The target is a putative bacterial hydrolase.

Target sequence: MNIEQTAVVLIDVQGKLATIMNDSEHTVNNIEKLVKGAKVLDLPVLWLEQYPKGLGPTVPSIAAELGEQKPIEKVTFSAWKTDEFKNALIALNRKNILICGIEAHICVYQTAKDLNNAGFNVEVVTDAIDSRNEANKQLAIQRLMQDRIALTSVETALFELVEVASGDRFKQISKIVK

Starting binder sequence: MTVEEMVEELGELDPDIAGQLLYFEMTIGEAAAEDGTPEERAEEERQFARLARDDLAEARRKAAAQ

Predicted complex (target, then binder):
Amino acid sequence: MNIEQTAVVLIDVQGKLATIMNDSEHTVNNIEKLVKGAKVLDLPVLWLEQYPKGLGPTVPSIAAELGEQKPIEKVTFSAWKTDEFKNALIALNRKNILICGIEAHICVYQTAKDLNNAGFNVEVVTDAIDSRNEANKQLAIQRLMQDRIALTSVETALFELVEVASGDRFKQISKIVK
Amino acid sequence: MTVEEMVEELGELDPDIAGQLLYFEMTIGEAAAEDGTPEERAEEERQFARLARDDLAEARRKAAAQ
Repeated sequence: MNIEQTAVVLIDVQGKLATIMNDSEHTVNNIEKLVKGAKVLDLPVLWLEQYPKGLGPTVPSIAAELGEQKPIEKVTFSAWKTDEFKNALIALNRKNILICGIEAHICVYQTAKDLNNAGFNVEVVTDAIDSRNEANKQLAIQRLMQDRIALTSVETALFELVEVASGDRFKQISKIVK
Repeated sequence: MTVEEMVEELGELDPDIAGQLLYFEMTIGEAAAEDGTPEERAEEERQFARLARDDLAEARRKAAAQ
């Protein structure tokens, strides 16, 4: 997995919905690390919000890392079913996709499956996904494995992208993940 | 017009948005019902009613513009 072929998909990490996740504080912190790492590595982030008039905006600490970028709003569970997202992803021309967000067994799983079927090399960042209960998160992980969709972690993914334990990028990524 | 009637009409005009409103109820609404204070529950009920009203008005405008 290399930087030039990689993008991050950030799914529905919205304040009200995020607070009711099973391990909300830990998951949000790991998502923040992934987004900060993506910024260091100049990875594009495809940023989604589900029904934001009801579910509210993305968690402020995460939204702050995205600067002037605006989220793509969706009413579909799979982001691939939203034309604006699909067109944006195709336009990036990147084959390696890191997926994070909530809920693991709904929007995350359905998006991962659709992208895998569309020919992308998908990796789901398992410490940066969550569900309202642990059983549904574990079900999503088991289904991803059955579907042969790769699983990763924030630290695993970021160090695979940095490749070498030296230089400015390595120093910045090491500080983020510690 | 009751909230139930608004949701029913919304489902006929824009089933995708009706689905999102119901998703809000299944997640945020159920959490408030199970673990919320009386004030939190009342606020989520008011928010659901407001969302239903606003979404129905938007759906009616779109239908009229066709």

All structures and binding effects described here are computational predictions, and none comes from an experiment.

Problem: What does the swap D55Y, in helix 3 of the binder, do to the starting design?

Solution: It is predicted to impair binding severely. Binder Asp55 forms a hydrogen bond with target Tyr51 and a salt bridge with target Lys53, whereas the variant cannot be placed reliably on the target. A bulky, neutral tyrosine probably cannot stand in for the small, charged carboxylate. The starting design remains the parent sequence, on which the next variant is built.

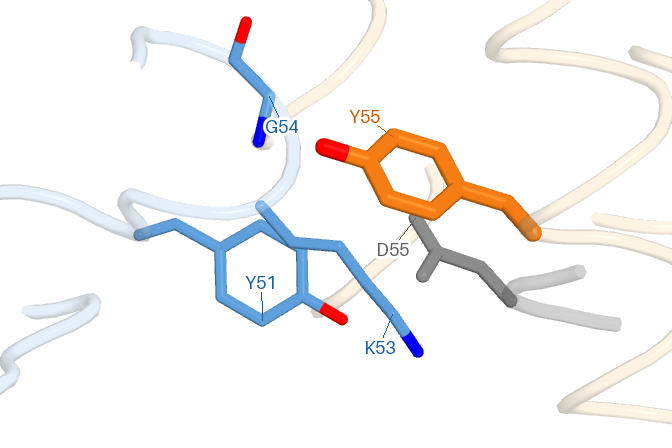
The D55Y swap is shown with the old side chain in gray, the new one in orange, and target Tyr51, Lys53 and Gly54 in blue. These views use one predicted model apiece and draw its polar contacts as dashes; the text counts only contacts that most of the models share.

Problem: How does I17E+Q20I+Y23N, all in helix 2, compare with the parent sequence?

Solution: Predicted binding is much weaker, and no dependable complex emerges. In the parent, binder Ile17 rests on target Val75, binder Gln20 hydrogen-bonds to target Gln50 and the Val75 backbone, and binder Tyr23 lies against target Leu55 and Phe77 while bonding to Glu103. Each swap changes the chemistry behind these contacts, so none can be singled out.

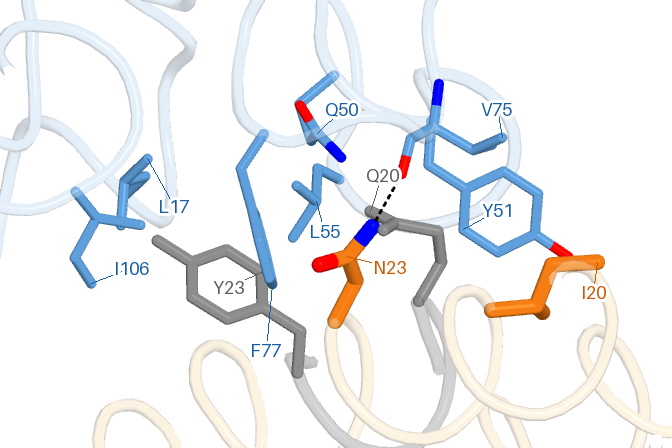
Y23N and Q20I appear with target Gln50, Tyr51, Leu55, Val75 and Phe77.

Problem: What happens when F24M replaces an aromatic ring in helix 2?

Solution: The swap is predicted to improve binding. Binder Phe24 lies against target Tyr51 and Gly54, while Met24 meets target Gly54 and Leu55. Binder Leu51 also loses its contact with target Tyr51. A flexible, nonpolar methionine may follow this surface more closely than a rigid ring can. This variant becomes the parent sequence.

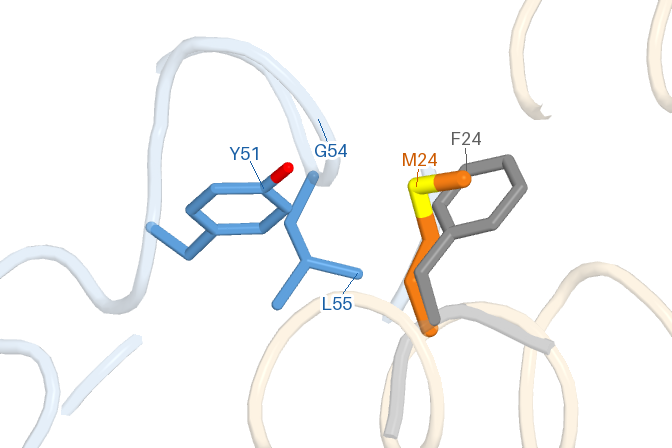
F24M is drawn beside target Tyr51, Gly54 and Leu55.

Problem: Does D16Y, in helix 2, alter the prediction?

Solution: Predicted binding is essentially unchanged. Binder Asp16 only grazes target Val75, and tyrosine does the same, so the larger side chain apparently finds little extra surface to cover. The swap is not kept.

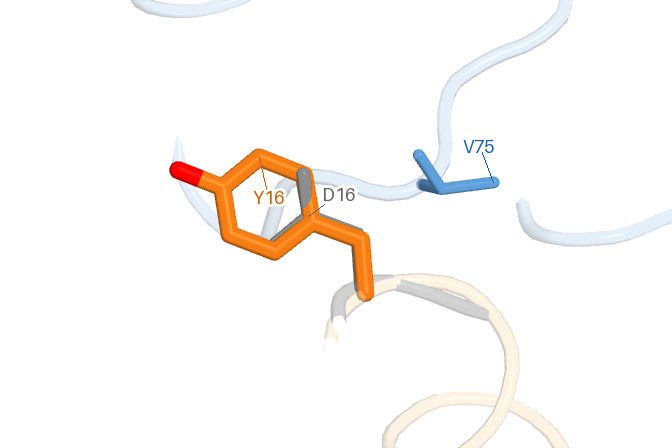
D16Y is shown next to target Val75.

Problem: What is the effect of T27Y+I28K+D55F, spanning helices 2 and 3?

Solution: The variant is predicted to impair binding greatly, and its position on the target is uncertain. In the parent, binder Thr27 touches target Leu17 and Arg132, and binder Ile28 touches target Lys16 and Leu55. Tyrosine may crowd the first site, and lysine would bring a like charge toward target Lys16. Phenylalanine also cannot make the polar bonds of binder Asp55.

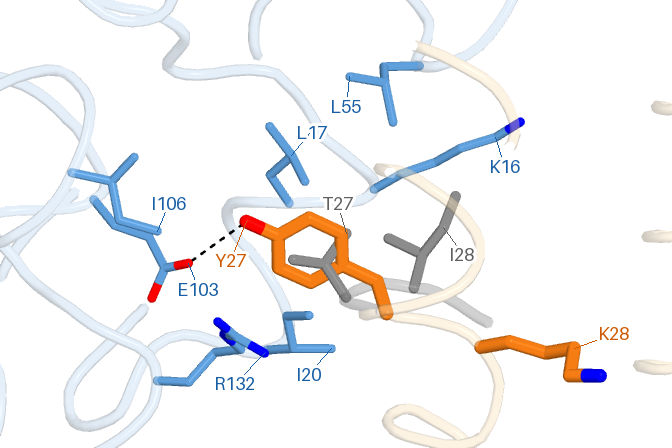
T27Y and I28K appear among target Lys16, Leu17, Leu55 and Arg132.

Problem: How do the same three positions respond to T27W+I28Q+D55W?

Solution: Predicted binding is far weaker, again without a trustworthy bound structure. Two large indole rings replace small side chains, and a polar amide replaces the isoleucine that covers target Leu55. Losing binder Asp55 might be enough on its own, so the result says little about the other two swaps.

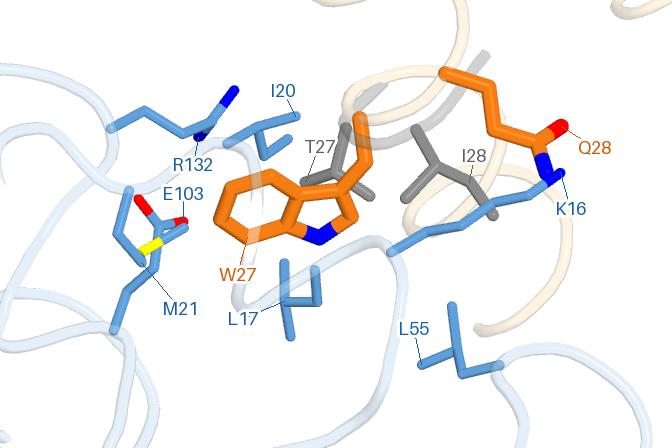
T27W and I28Q are drawn with target Lys16, Leu17, Ile20, Leu55 and Arg132.

Problem: What follows from T27M+D55V?

Solution: The pair is predicted to impair binding sharply. Binder Met27 retains threonine's contacts with target Leu17 and Arg132, but binder Val55 hardly reaches target Tyr51 and Lys53, giving up both the hydrogen bond and the salt bridge. Binder Tyr23 and Ile28 also leave target Leu55, and binder Gln47 loses its bond to target Lys16. The missing aspartate is a likely cause, though it is not isolated here.

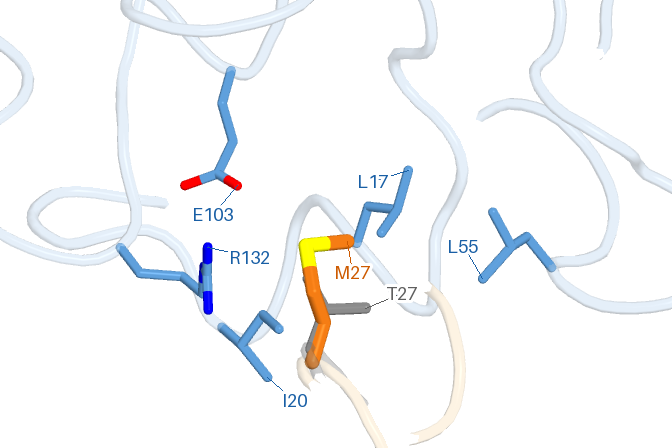
T27M is shown with target Leu17, Ile20, Glu103 and Arg132.

Problem: How does L51I, an exchange of isomers in helix 3, fare?

Solution: Predicted binding is weaker. Either side chain rests on target Lys53, but binder Gln47 loses its hydrogen bond to the backbone of target Gly54, while binder Ile17 gains a contact with target Tyr51. Isoleucine branches closer to the backbone, which may shift how the helix sits. Binder Leu51 stays.

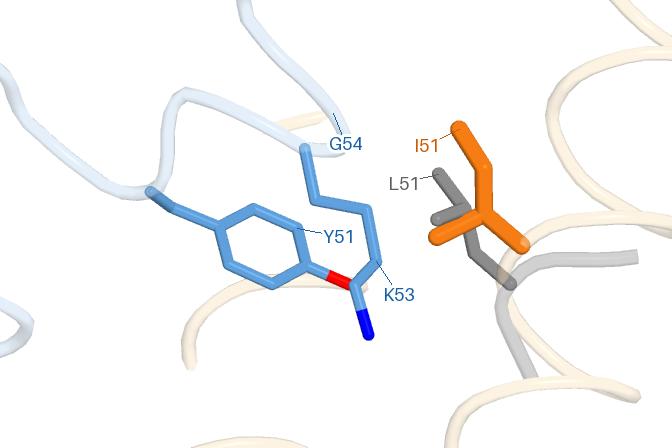
The binder's L51I swap appears beside target Tyr51, Lys53 and Gly54.

Problem: What does I17A+Q20L+A65R do to the parent sequence?

Solution: It is predicted to impair binding substantially. Binder Leu20 still touches target Tyr51 and Val75 but cannot make glutamine's hydrogen bonds to target Gln50 and the Val75 backbone. Binder Ala17 loses isoleucine's marginal contacts, and position 65, in helix 3, has no lasting contact either way. The lost bonds plausibly outweigh a new contact between binder Met24 and target Tyr51.

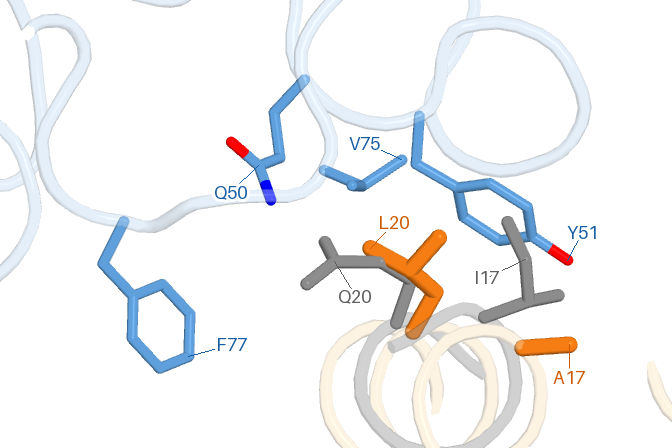
Q20L and I17A are drawn near target Gln50, Tyr51, Val75 and Phe77.

Problem: Where does Q20E+M24Q+L51S stand against the parent sequence?

Solution: Its predicted binding is much weaker, with no reliable arrangement of the two proteins. Charged glutamate lacks the hydrogen-bond donor of binder Gln20. The other swaps remove the nonpolar side chains that meet target Gly54 and Leu55 (binder Met24) and target Lys53 (binder Leu51). Any of these losses could contribute.

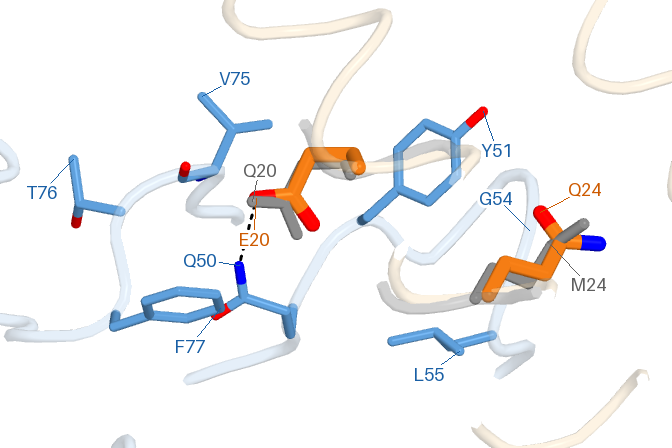
Q20E and M24Q appear with target Gln50, Tyr51, Gly54, Leu55 and Val75.

Problem: What is the outcome of Q20N+Q47K, in helices 2 and 3?

Solution: Predicted binding is stronger. Binder Asn20 keeps the hydrogen bonds to target Gln50 and the Val75 backbone, and its shorter side chain may have less freedom to lose on binding. Binder Lys47 preserves the bond to the target Gly54 backbone but drops the one to target Lys16. Binder Asp16 now settles against target Val75, and binder Ile28 against target Leu17. The swaps share the credit, and both enter the parent sequence.

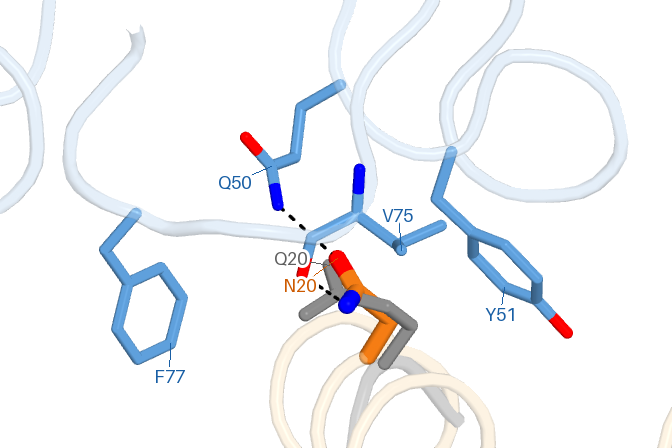
Q20N is shown among target Gln50, Tyr51, Val75 and Phe77.

Problem: How does this parent sequence respond to N20L+M24Y?

Solution: Predicted binding becomes far weaker. Binder Leu20 lies against target Gln50, Tyr51 and Val75 without asparagine's hydrogen bonds. Binder Tyr24 touches target Gly54 but loses methionine's contact with target Leu55. The contacts just gained by binder Asp16 and Ile28 vanish, and new ones from binder Tyr23 and Leu51 apparently do not compensate.

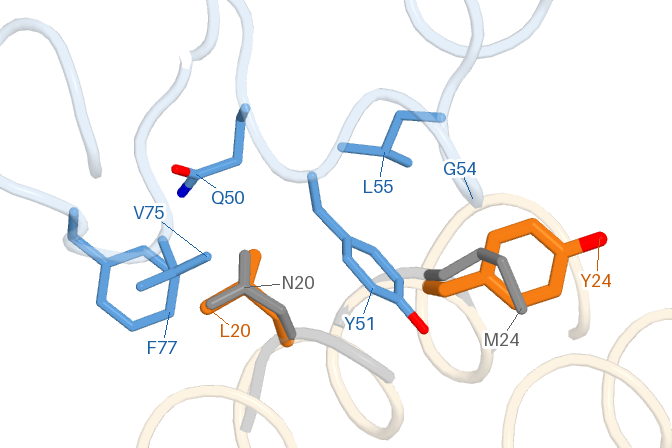
N20L and M24Y are drawn with target Gln50, Tyr51, Gly54, Leu55 and Val75.

Problem: What about D16V+N20Q, which returns glutamine to position 20?

Solution: This variant is predicted to impair binding. Binder Val16 touches target Val75 as aspartate does, and binder Gln20 has the same hydrogen-bond partners as asparagine. The contacts do not explain the difference, and the parent sequence stands.

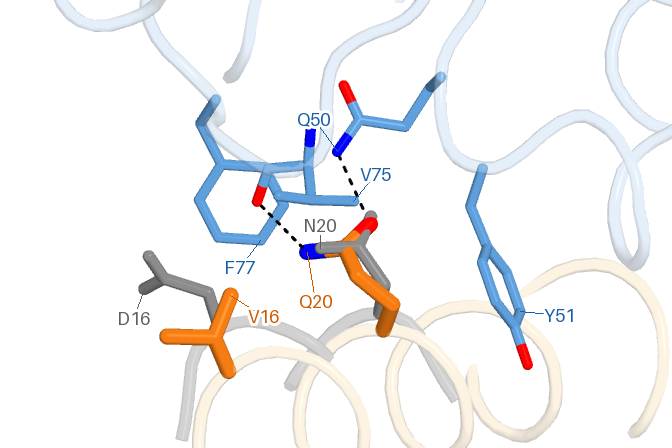
N20Q and D16V appear beside target Gln50, Tyr51 and Val75.

Problem: What comes of M26D+A32I+E44F, with two swaps in helix 2 and one in helix 3?

Solution: Together they are predicted to improve binding. Binder Asp26, like methionine, only brushes target Arg132, and position 32 has no persistent contact before or after. Binder Phe44 gives up glutamate's salt bridge to target Lys16 without a steady replacement. Binder Tyr23 trades target Phe77 for Leu17, while binder Asp16 and Ile28 loosen from target Val75 and Leu17, respectively. A negative charge near target Arg132 might help, but the contacts offer no clear explanation. All three swaps join the parent sequence.

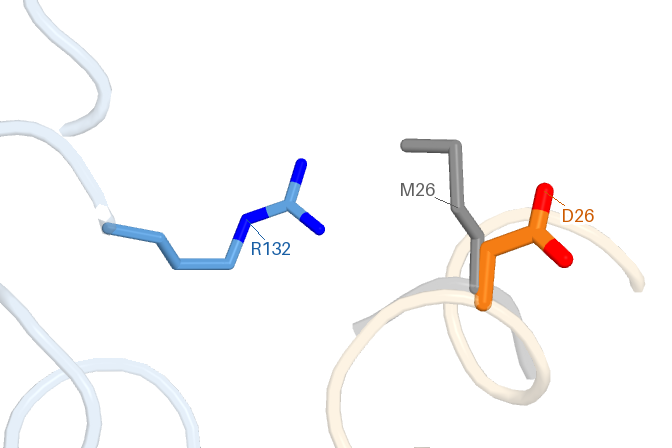
M26D is shown near target Arg132.

Problem: How does I28W+L51Y, which adds two aromatic rings, perform?

Solution: Predicted binding is much weaker. Binder Trp28 keeps target Lys16 but exchanges target Leu55 for Ile20. The binder's new Tyr51 touches target Lys53 and Gly54 and hydrogen-bonds to the Lys53 backbone. However, binder Lys47 loses its hold on target Gly54 and sits near the like charge of target Lys16. The larger rings may displace more than they add.

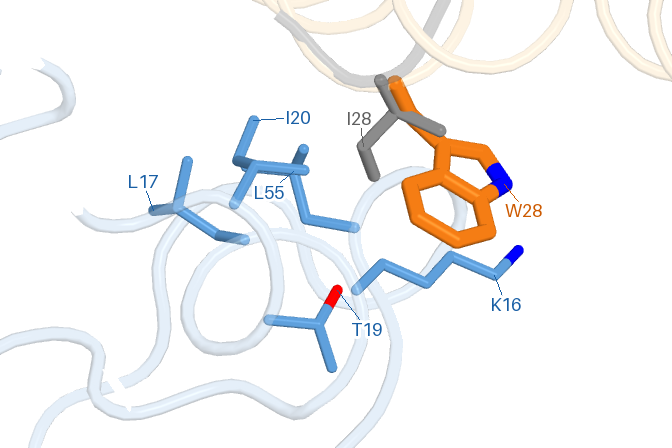
I28W is drawn with target Lys16, Leu17, Ile20 and Leu55.

Problem: What change does N20L+K47S bring?

Solution: It is predicted to impair binding heavily. Binder Leu20 again offers packing without the bonds to target Gln50 and Val75. Binder Ser47, probably too short to reach, loses lysine's packing and hydrogen bond with the target Gly54 backbone. Polar links from both helices disappear at once.

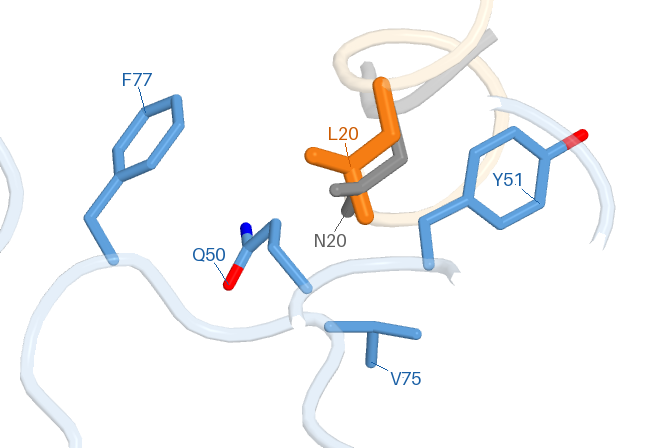
N20L appears among target Gln50, Tyr51, Val75 and Phe77.

Problem: How does I17V+N20M+L51Q compare with the parent sequence?

Solution: Its predicted binding is weaker. Binder Met20 spreads over target Gln50, Tyr51, Val75 and Phe77 but lacks asparagine's hydrogen bonds. Binder Val17 loses target Val75 and only skims Tyr51. Binder Gln51 keeps target Lys53 and adds Gly54, against which binder Lys47 no longer packs. Broader packing at position 20 seems insufficient to offset the combined losses.

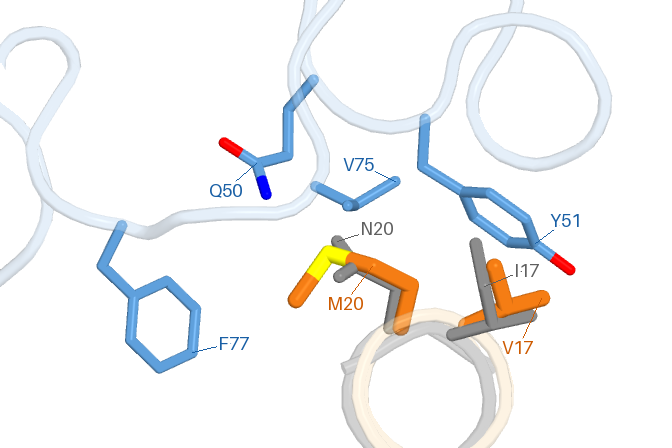
N20M and I17V are shown with target Gln50, Tyr51, Val75 and Phe77.

Problem: What does D16V+T27Q, in helix 2, do?

Solution: The pair is predicted to impair binding. Binder Val16 sits more closely on target Val75 than aspartate does. Binder Gln27 keeps target Leu17 and replaces packing on target Arg132 with a hydrogen bond involving backbone. Binder Tyr23 moves from target Leu17 to Phe77, and binder Ala31 and Leu51 gain contacts with target Ile20 and Gly54, respectively. These apparent gains leave the outcome unexplained, and neither swap is kept.

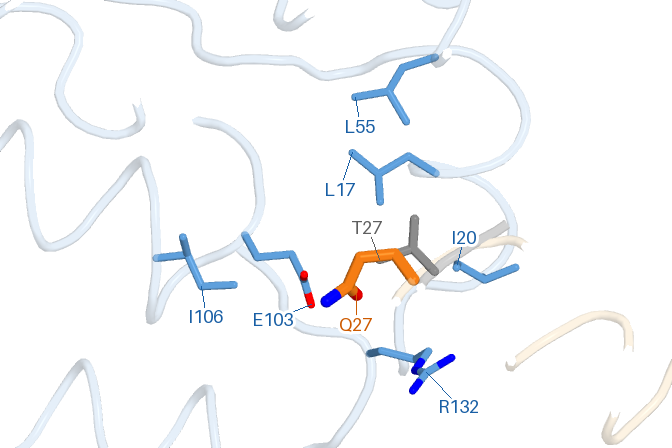
T27Q is drawn beside target Leu17, Glu103, Ile106 and Arg132.

The best design overall carries Q20N+F24M+M26D+A32I+E44F+Q47K. Its predicted binding is much stronger than that of the starting design, and its interface is modelled with confidence.

Final binder sequence: MTVEEMVEELGELDPDIAGNLLYMEDTIGEAIAEDGTPEERAEFERKFARLARDDLAEARRKAAAQ

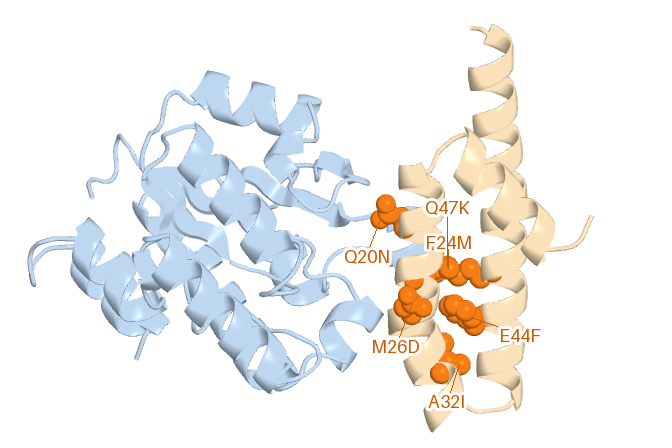
The whole final complex is shown with the target in pale blue, the binder in pale orange, and the side chains that differ from the start as orange spheres.

Against this target, the predictions favor polar anchors on two helices, surrounded by nonpolar packing. In helix 2, binder position 20 suits a neutral amide that bonds to target Gln50 and the Val75 backbone, with asparagine in the best design. Position 24 favors methionine over phenylalanine, lying against target Gly54 and Leu55. Binder Ile17 covers target Val75, binder Tyr23 bonds to target Glu103, and binder Thr27 and Ile28 fill the surface around target Lys16, Leu17, Leu55 and Arg132, although these four binder residues are never swapped alone.

In helix 3, the predictions favor binder Asp55 for its bonds to target Tyr51 and Lys53, leucine over isoleucine at position 51, and a long hydrogen-bond donor at position 47 that reaches the target Gly54 backbone. Binder Asp26, Ile32 and Phe44 are favored only as a group, with little direct contact.

The predictions argue against removing the carboxylate at position 55. On the evidence of combined swaps, they also disfavor nonpolar or acidic residues at position 20 and large rings at positions 27 and 28. Extra contacts alone do not ensure stronger predicted binding, especially when they come at the cost of a polar anchor.